The starting design was a nanobody of 117 residues, directed at a DUF3887 domain-containing protein from Microvirga. Every structure and binding outcome here was computed, not measured.

Target sequence: MMLTRRQALAGLAFCLVPATGMALERDTLFNVSTRLVEIYQAGDAAALHGMLSPDLQAQYSPDALASWLREVNAKFGPLQRISLPISGTRAYAIFAAYFERAPSDMFLELDPQGRVVVWTLKNDSGAVALRKR

Starting nanobody: QVQLQESGGGLVQAGGSLRLSCKASGILFRTYVTTWYRQAPGKERELVALINNRGSTITVDSVKGRFTISRDNVQNTVYLEMNNLKPEDTAVYYCNAQLLFSVVEYWGQGTQVTVSS

Predicted starting complex, target first:
């Protein structure tokens, strides 16, 4: 009996690493999403770069992000608002993003430290956004 | 040249199942965010399910528990497993792929799913 409990606890001990950066607080995804709205509005590639995970920071220069921010701003125009998370978890979700020129499906994922590992704005979408009208 | 090819659509009775496939050439799905969309006659295109480059998935509430998106990196194929199909699932289903921080999206030509009562 005790050996079975010790084996189970040993298996769980690896999974019980303290939650310093392991689990996101309830509001982190939303707070990051609102910060990303500000970054989009400002075209602030340096701020965006600072929010990325280390792997993405190594993969994308601030200049590459600046080029992308200019392209999406030219395509969609100003971002007027985003919805609450429509589907997902505390770590990743779909949002309706309401741009001046068209709605877009925005997908966001964070790592356990709350850094951005995925942020996409779908060009030809807005189906989720349209249904939430 | 990038191409996405959907297959697996067809006519099925309500309550039935289908598995859609999206096979890519010219890109590797494992580095892309891949999305299934659908469009019913007279309706706007809607997102159904998404799998990202990290393997995280989302399915929208209307199909949650019935549809499952997955990816096979060896076959370079993304799947949509569709169970307990309903007439309201009748639509053309489209595969879409996009890299992070890119305005470029790739689309398949679509595959028809028809669910009869």
């Amino acid at each position: 009996m005790m050996l079975t409990r010790r084996q189970a606890l040993a298996g769980l001990a690896f999974c019980l690493v303290p939650a310093t950066g392991m689990a996101l607080e309830r509001d982190t995804l939303f707070n990051v999403s609102t910060r990303l709205v500000e970054i989009y509005q400002a075209g602030d590639a340096a701020a965006l770069h600072g929010m990325l995970s280390p792997d993405l920071q190594a993969q994308y220069s601030p200049d590459a992000l600046a080029s992308w921010l200019r392209e999406v701003n030219a395509k969609f125009g100003p971002l007027q608002r985003i919805s609450l998370p429509i589907s997902g978890t505390r770590a990743y979700a779909i949002f309706a993003a309401y741009f001046e020129r068209a709605p877009s499906d925005m997908f966001l994922e964070l790592d356990p430290q709350g850094r951005v590992v995925v942020w996409t704005l779908k060009n030809d979408s807005g189906a989720v956004a349209l249904r939430k009208r | 040249q990038v191409q996405l090819q959907e297959s697996g659509g067809g006519l099925v009775q309500a309550g039935g199942s289908l598995r859609l496939s999206c096979k890519a050439s010219g890109i590797l799905f494992r580095t892309y965010v891949t999305t299934w969309y659908r469009q019913a006659p007279g309706k706007e295109r809607e997102l159904v399910a998404l799998i990202n480059n990290r393997g995280s998935t989302i399915t929208v509430d209307s199909v949650k528990g019935r549809f499952t998106i997955s990816r096979d990196n060896v076959q370079n194929t993304v799947y949509l497993e569709m169970n307990n199909l309903k007439p309201e699932d009748t639509a053309v289903y489209y595969c879409n792929a996009q890299l992070l921080f890119s305005v470029v999206e790739y689309w398949g030509q679509g595959t028809q799913v028809t669910v009869s009562s």

Numbering runs sequentially along each chain and follows no antibody scheme. The nanobody's CDR2 loop lay across the target's strands, where Ile58 nestled among target Tyr92, Ile94 and Phe107, and Asn52, Arg54 and Ser56 gathered around target Glu109. CDR3 reached toward the helices and set Phe101 among hydrophobic side chains, while its polar Asn96, Gln98 and Glu105 met the target from Leu121 to Asp124.

Each variant was built on the template, meaning the best design so far.

## Variant 1: R54W

For R54W in CDR2, the predicted binding verdict was strongly unfavorable. Arg54 had formed a salt bridge with target Glu109 and rested against Val117 and Val118. Tryptophan kept only Val117 of these and reached target Asp55 and Leu56, while neighboring CDR2 residues lost contacts with target Tyr92 and Phe107. The bulky ring may have unsettled the loop, so charge need not be the explanation.

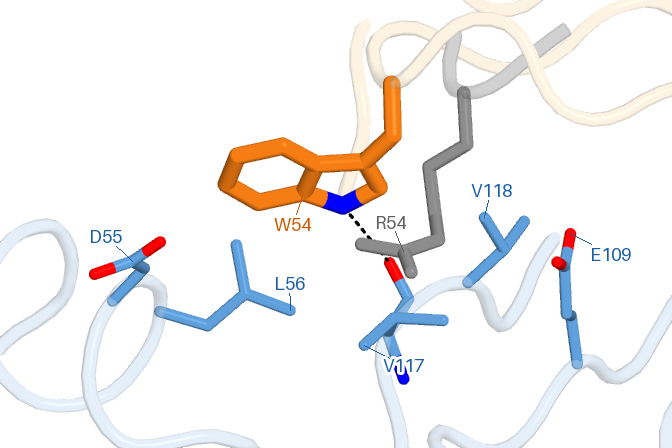
R54W with target Asp55, Leu56, Glu109, Val117 and Val118, showing the old side chain in gray, the new one in orange and target residues in blue. The close-ups each come from a single predicted structure, whose polar contacts are dashed; the text follows the consensus of the predictions, so the two can differ.

## Variant 2: N53L and L99Q

With N53L and L99Q, the nanobody was predicted to bind better, and this became the template. In CDR2, Asn53 had only grazed target Val118, whereas leucine settled against it, a natural hydrophobic pairing. CDR3 position 99 had no stable contact before or after. Elsewhere, binder Glu105 gained a salt bridge to target Lys122, and binder Tyr37 lost its hydrogen bond to target Asp105. Neither mutation was tested alone, so the gain belongs to the pair.

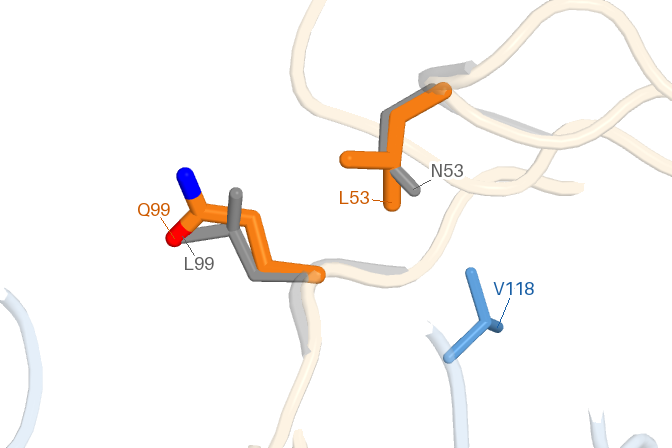
N53L and L99Q, with target Val118.

## Variant 3: V104I

Once V104I was made, the modelled interaction stayed about as strong, and the template was kept. Neither side chain at this CDR3 position held a lasting contact with the target, which probably explains why an extra carbon mattered little.

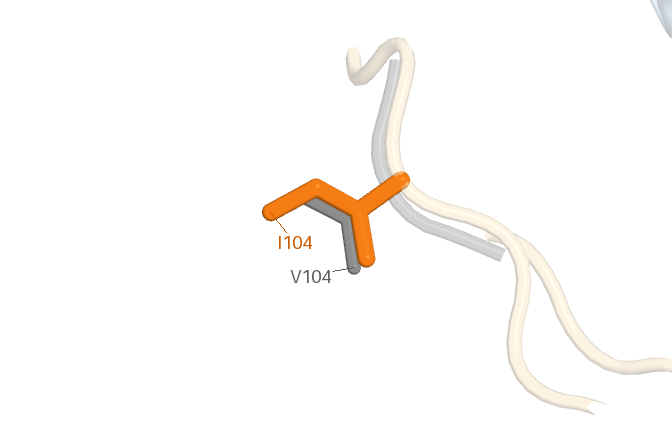
V104I, with no target residue near enough to draw.

## Variant 4: Q98D

Introduced into the template, Q98D produced a large loss in predicted binding. Gln98 in CDR3 had hydrogen-bonded to target Lys122 and the backbone of Leu121. The variant could not be placed reliably, leaving its contacts unknown. Aspartate is shorter and lacks glutamine's hydrogen-bond donor, which may have outweighed any attraction to the lysine.

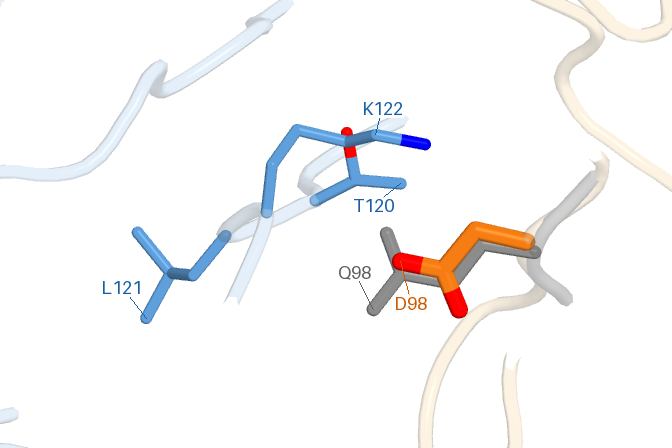
Q98D laid onto the template's pose, with target Thr120, Leu121 and Lys122.

## Variant 5: I58L and V103S

With I58L and V103S, the expected affinity sank far below the template's. Ile58 had touched target Ser87, Gly88, Tyr92, Ala93 and Ile94, but leucine met only Phe107. In CDR3, serine gave up Val103's contacts with Glu71 and Val72 on a target helix, and the nanobody shifted position. Either the altered branching at 58 or the lost hydrophobic surface at 103 could have been responsible.

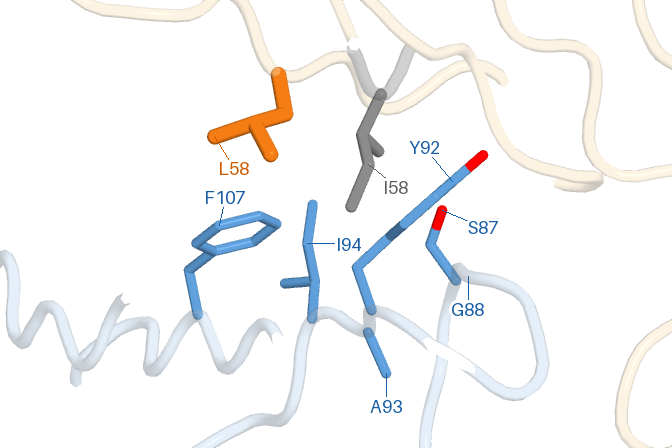
I58L, with target Ser87, Gly88, Tyr92, Ala93, Ile94 and Phe107.

## Variant 6: F101I

F101I was computed to be strongly unfavorable. Phe101 had occupied a hydrophobic pocket formed by target Leu52, Tyr60, Leu65, Trp68 and Trp119, and the variant had no dependable placement. Isoleucine is hydrophobic too, which suggests that the pocket also needs the ring's reach and flat shape.

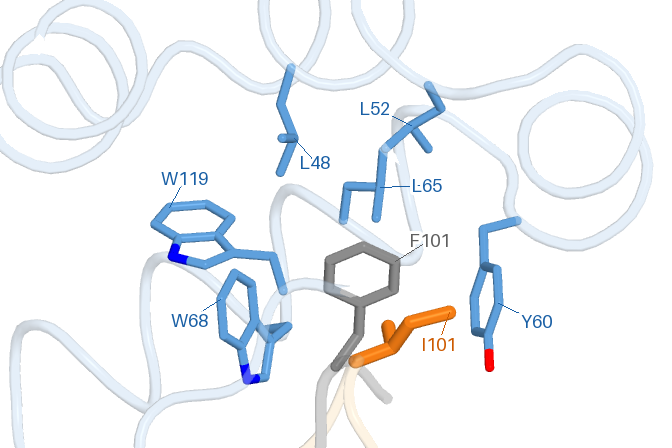
F101I laid onto the template's pose, with target Leu52, Tyr60, Leu65, Trp68 and Trp119.

## Variant 7: R54I and I58Y

For R54I with I58Y, the predicted verdict was heavily unfavorable, and the binding position became uncertain. Isoleucine could not replace Arg54's salt bridge to target Glu109, and tyrosine may have been too large for Ile58's place beside target Gly88 and Ala93. The effects of these CDR2 mutations could not be separated.

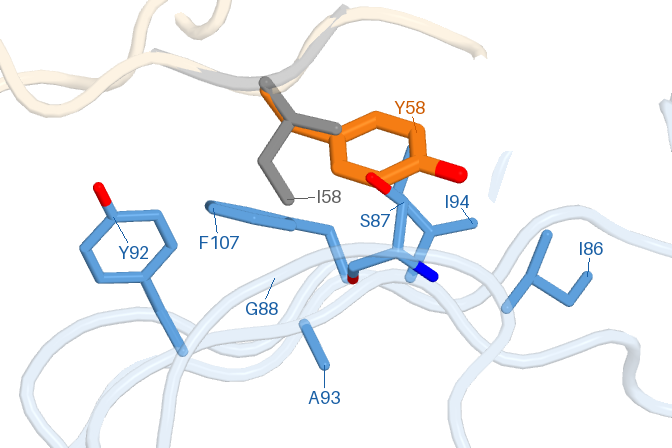
I58Y laid onto the template's pose, with target Ser87, Gly88, Tyr92, Ala93 and Ile94.

## Variant 8: V33M and S56P

The variant carrying V33M and S56P was predicted to bind worse. Val33 in CDR1 had only brushed target Val118 and Thr120, while the longer methionine pressed against Phe107 and Thr120. In CDR2, proline kept Ser56's contact with target Tyr92 but lost its hydrogen bond to Glu109. The missing hydroxyl or stiffer backbone may have been costly, though methionine could also have contributed.

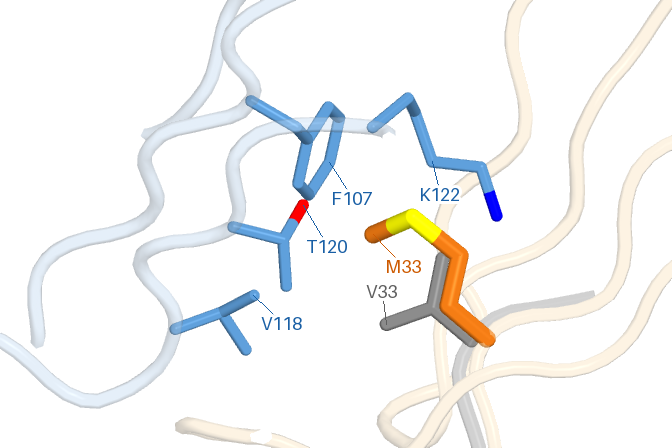
V33M, with target Phe107, Val118, Thr120 and Lys122.

## Variant 9: R54F and F101V

Once R54F and F101V were made, the modelled interaction was severely undermined, and no trustworthy arrangement emerged. The pair removed both the positive charge facing target Glu109 and the ring beside target Tyr60 and Trp68. Valine probably underfilled the pocket, although its share of the loss is unknown.

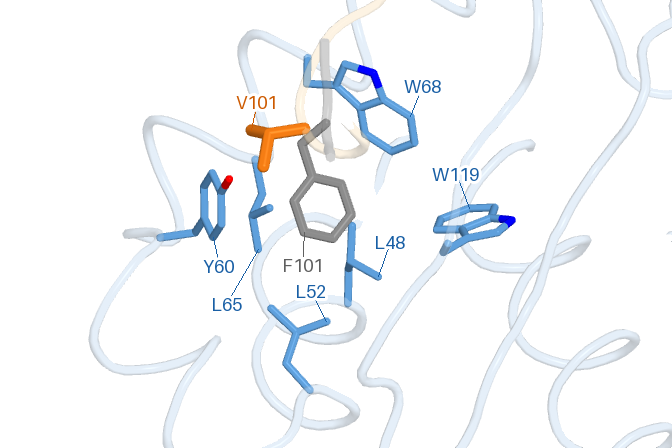
F101V laid onto the template's pose, with target Leu52, Tyr60, Leu65 and Trp68.

## Variant 10: V33L and N52T

Together, V33L and N52T produced essentially no change in predicted binding and were not carried forward. Leu33 reached target Phe107 and Thr120, as methionine had. Thr52 preserved Asn52's hydrogen bond to target Glu109 but dropped its contact with Val118. Small gains and losses may have cancelled out.

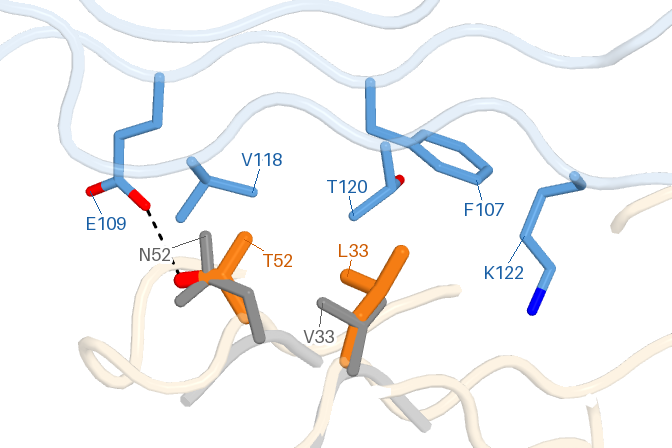
V33L and N52T, with target Phe107, Glu109, Val118, Thr120 and Lys122.

## Variant 11: I58L and F101D

With I58L and F101D, the expected affinity fell far below the template's, and the nanobody found no reliable seat. Aspartate offered a charge to Phe101's hydrophobic pocket, where burial would probably be expensive. Leucine may also have disturbed Ile58's fit against the target's strands.

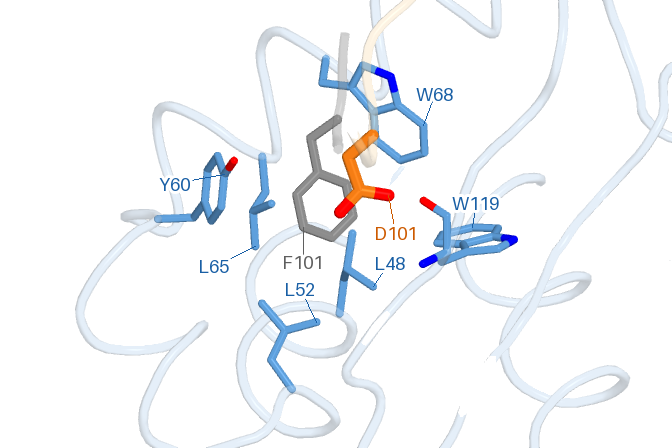
F101D laid onto the template's pose, with target Leu52, Tyr60, Leu65 and Trp68.

## Variant 12: E105W

E105W came out as strongly unfavorable in the prediction. Glu105 in CDR3 had made a salt bridge with target Lys122 and a hydrogen bond to the backbone of Asn123. The new contacts could not be established, but a large, uncharged ring seems poorly suited to this polar patch.

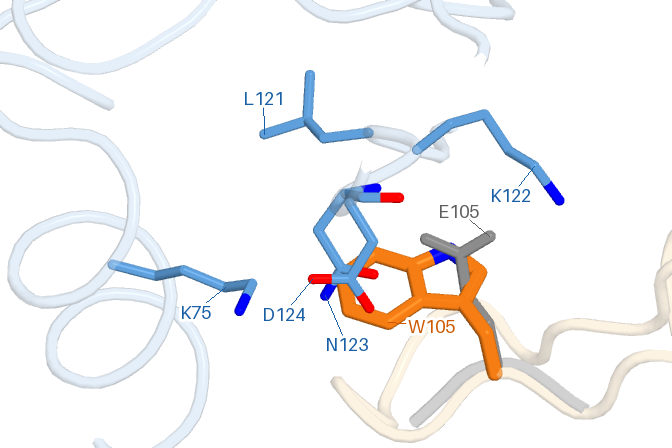
E105W laid onto the template's pose, with target Lys75, Lys122, Asn123 and Asp124.

## Variant 13: V33I and F101W

For V33I with F101W, the computed verdict was sharply unfavorable, with no credible binding position. Val33 had made only light contact, whereas Phe101 had been surrounded by target side chains. Tryptophan is aromatic but may have been too large for that pocket. An effect of isoleucine could not be excluded.

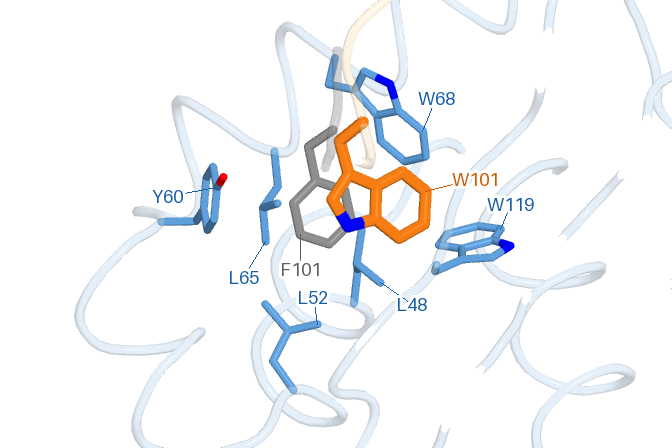
F101W laid onto the template's pose, with target Leu52, Tyr60, Leu65 and Trp68.

## Variant 14: F101V and E105L

The variant with F101V and E105L was predicted to bind far worse, and its placement was unresolved. CDR3 lost both its pocket-filling ring and the carboxylate that had paired with target Lys122. Given the earlier single mutations at these positions, either loss might have sufficed.

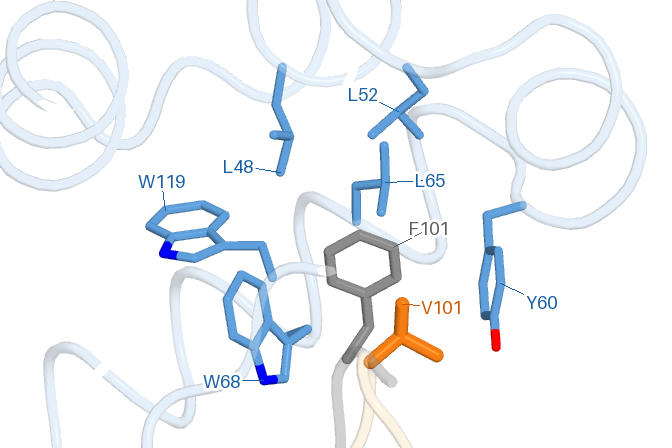
F101V laid onto the template's pose, with target Leu48, Leu52, Tyr60, Leu65, Trp68 and Trp119.

## Variant 15: N52S

Once N52S was made, the predicted interaction was strengthened, and this became the template. Serine kept the hydrogen bond to target Glu109 and touched Phe107 in place of Val118. Binder Tyr37 regained its hydrogen bond to target Asp105, and binder Val103 reached target Lys75.

The smaller side chain may have let CDR2 sit more comfortably. The contacts do not fully explain the gain, however, since the salt bridges of binder Arg54 and Glu105 both disappeared, as did Phe101's contact with target Trp119.

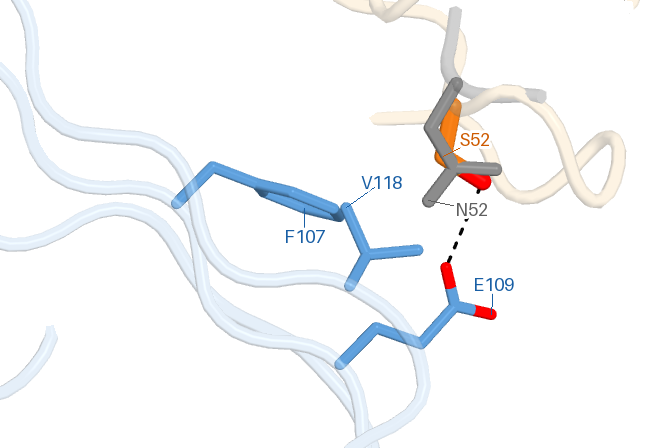
N52S, with target Phe107, Glu109 and Val118.

## Variant 16: L100I and V103W

Introduced into the new template, L100I and V103W left predicted binding about level and were not kept. Ile100 retained target Leu56 and Val118 and added Tyr60. Trp103 kept valine's helix contacts and extended to target Phe76 and Asn123. Meanwhile, binder Gln98 lost its hydrogen bond to target Lys122, which may have offset the broader CDR3 contact.

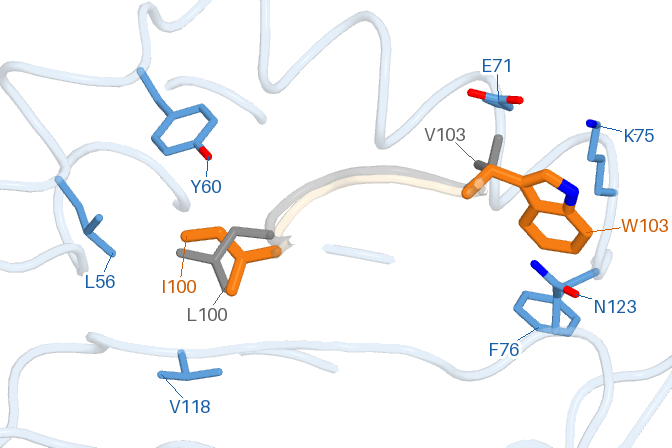
L100I and V103W, with target Leu56, Tyr60, Glu71, Lys75, Phe76, Val118 and Asn123.

## Variant 17: L53H and F101Y

With L53H and F101Y, the expected affinity dropped far below the template's, and no convincing complex formed in the model. Histidine replaced the leucine against target Val118 with a more polar group, while tyrosine added a hydroxyl to the ring in the hydrophobic pocket. Either could have brought polarity where it was poorly tolerated.

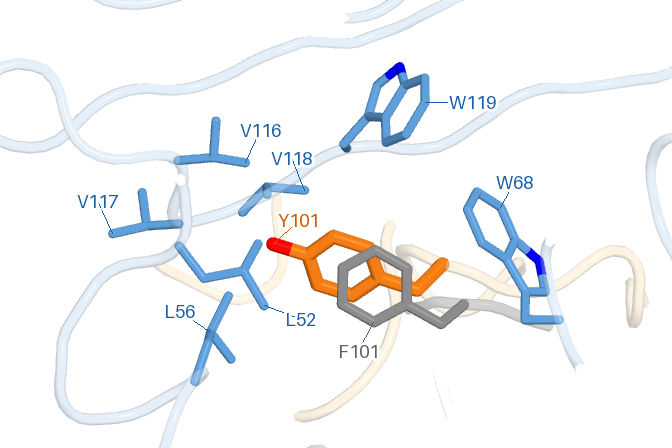
F101Y laid onto the template's pose, with target Leu52, Leu56, Trp68 and Trp119.

## What the target wants

The best design was variant 15, which carried N52S, N53L and L99Q. It was predicted to bind far better than the starting nanobody, with a confidently modelled interface.

Final nanobody: QVQLQESGGGLVQAGGSLRLSCKASGILFRTYVTTWYRQAPGKERELVALISLRGSTITVDSVKGRFTISRDNVQNTVYLEMNNLKPEDTAVYYCNAQQLFSVVEYWGQGTQVTVSS

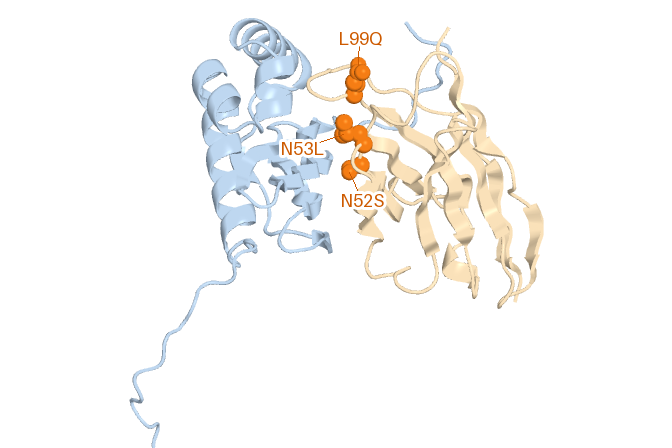
The final complex, with the target in pale blue, the nanobody in pale orange and side chains that differ from the start as orange spheres.

The predictions favor phenylalanine at binder position 101, in the pocket of target Leu52, Tyr60, Leu65 and Trp68. Every variant that replaced it fared far worse, although only isoleucine was tested alone. Nearby, they favor keeping binder Gln98 and Glu105 for hydrogen bonds around target Lys122, and avoiding aspartate at 98 or a large hydrophobic group at 105.

In CDR2, they favor a small hydrogen-bonding serine at 52 facing target Glu109. Arginine was preferred to tryptophan at 54, even though its salt bridge proved dispensable. Paired mutations give more tentative support to hydrophobic Leu53 against target Val118, the Ser56 hydroxyl beside target Glu109, and branched Ile58 on the strands.

Binder positions 33, 100, 103 and 104 accepted some hydrophobic replacements, but those variants brought no predicted gain. Overall, the predictions favor preserving the aromatic anchor and its polar neighbors while refining the fit of CDR2, rather than adding bulk for the sake of more contact.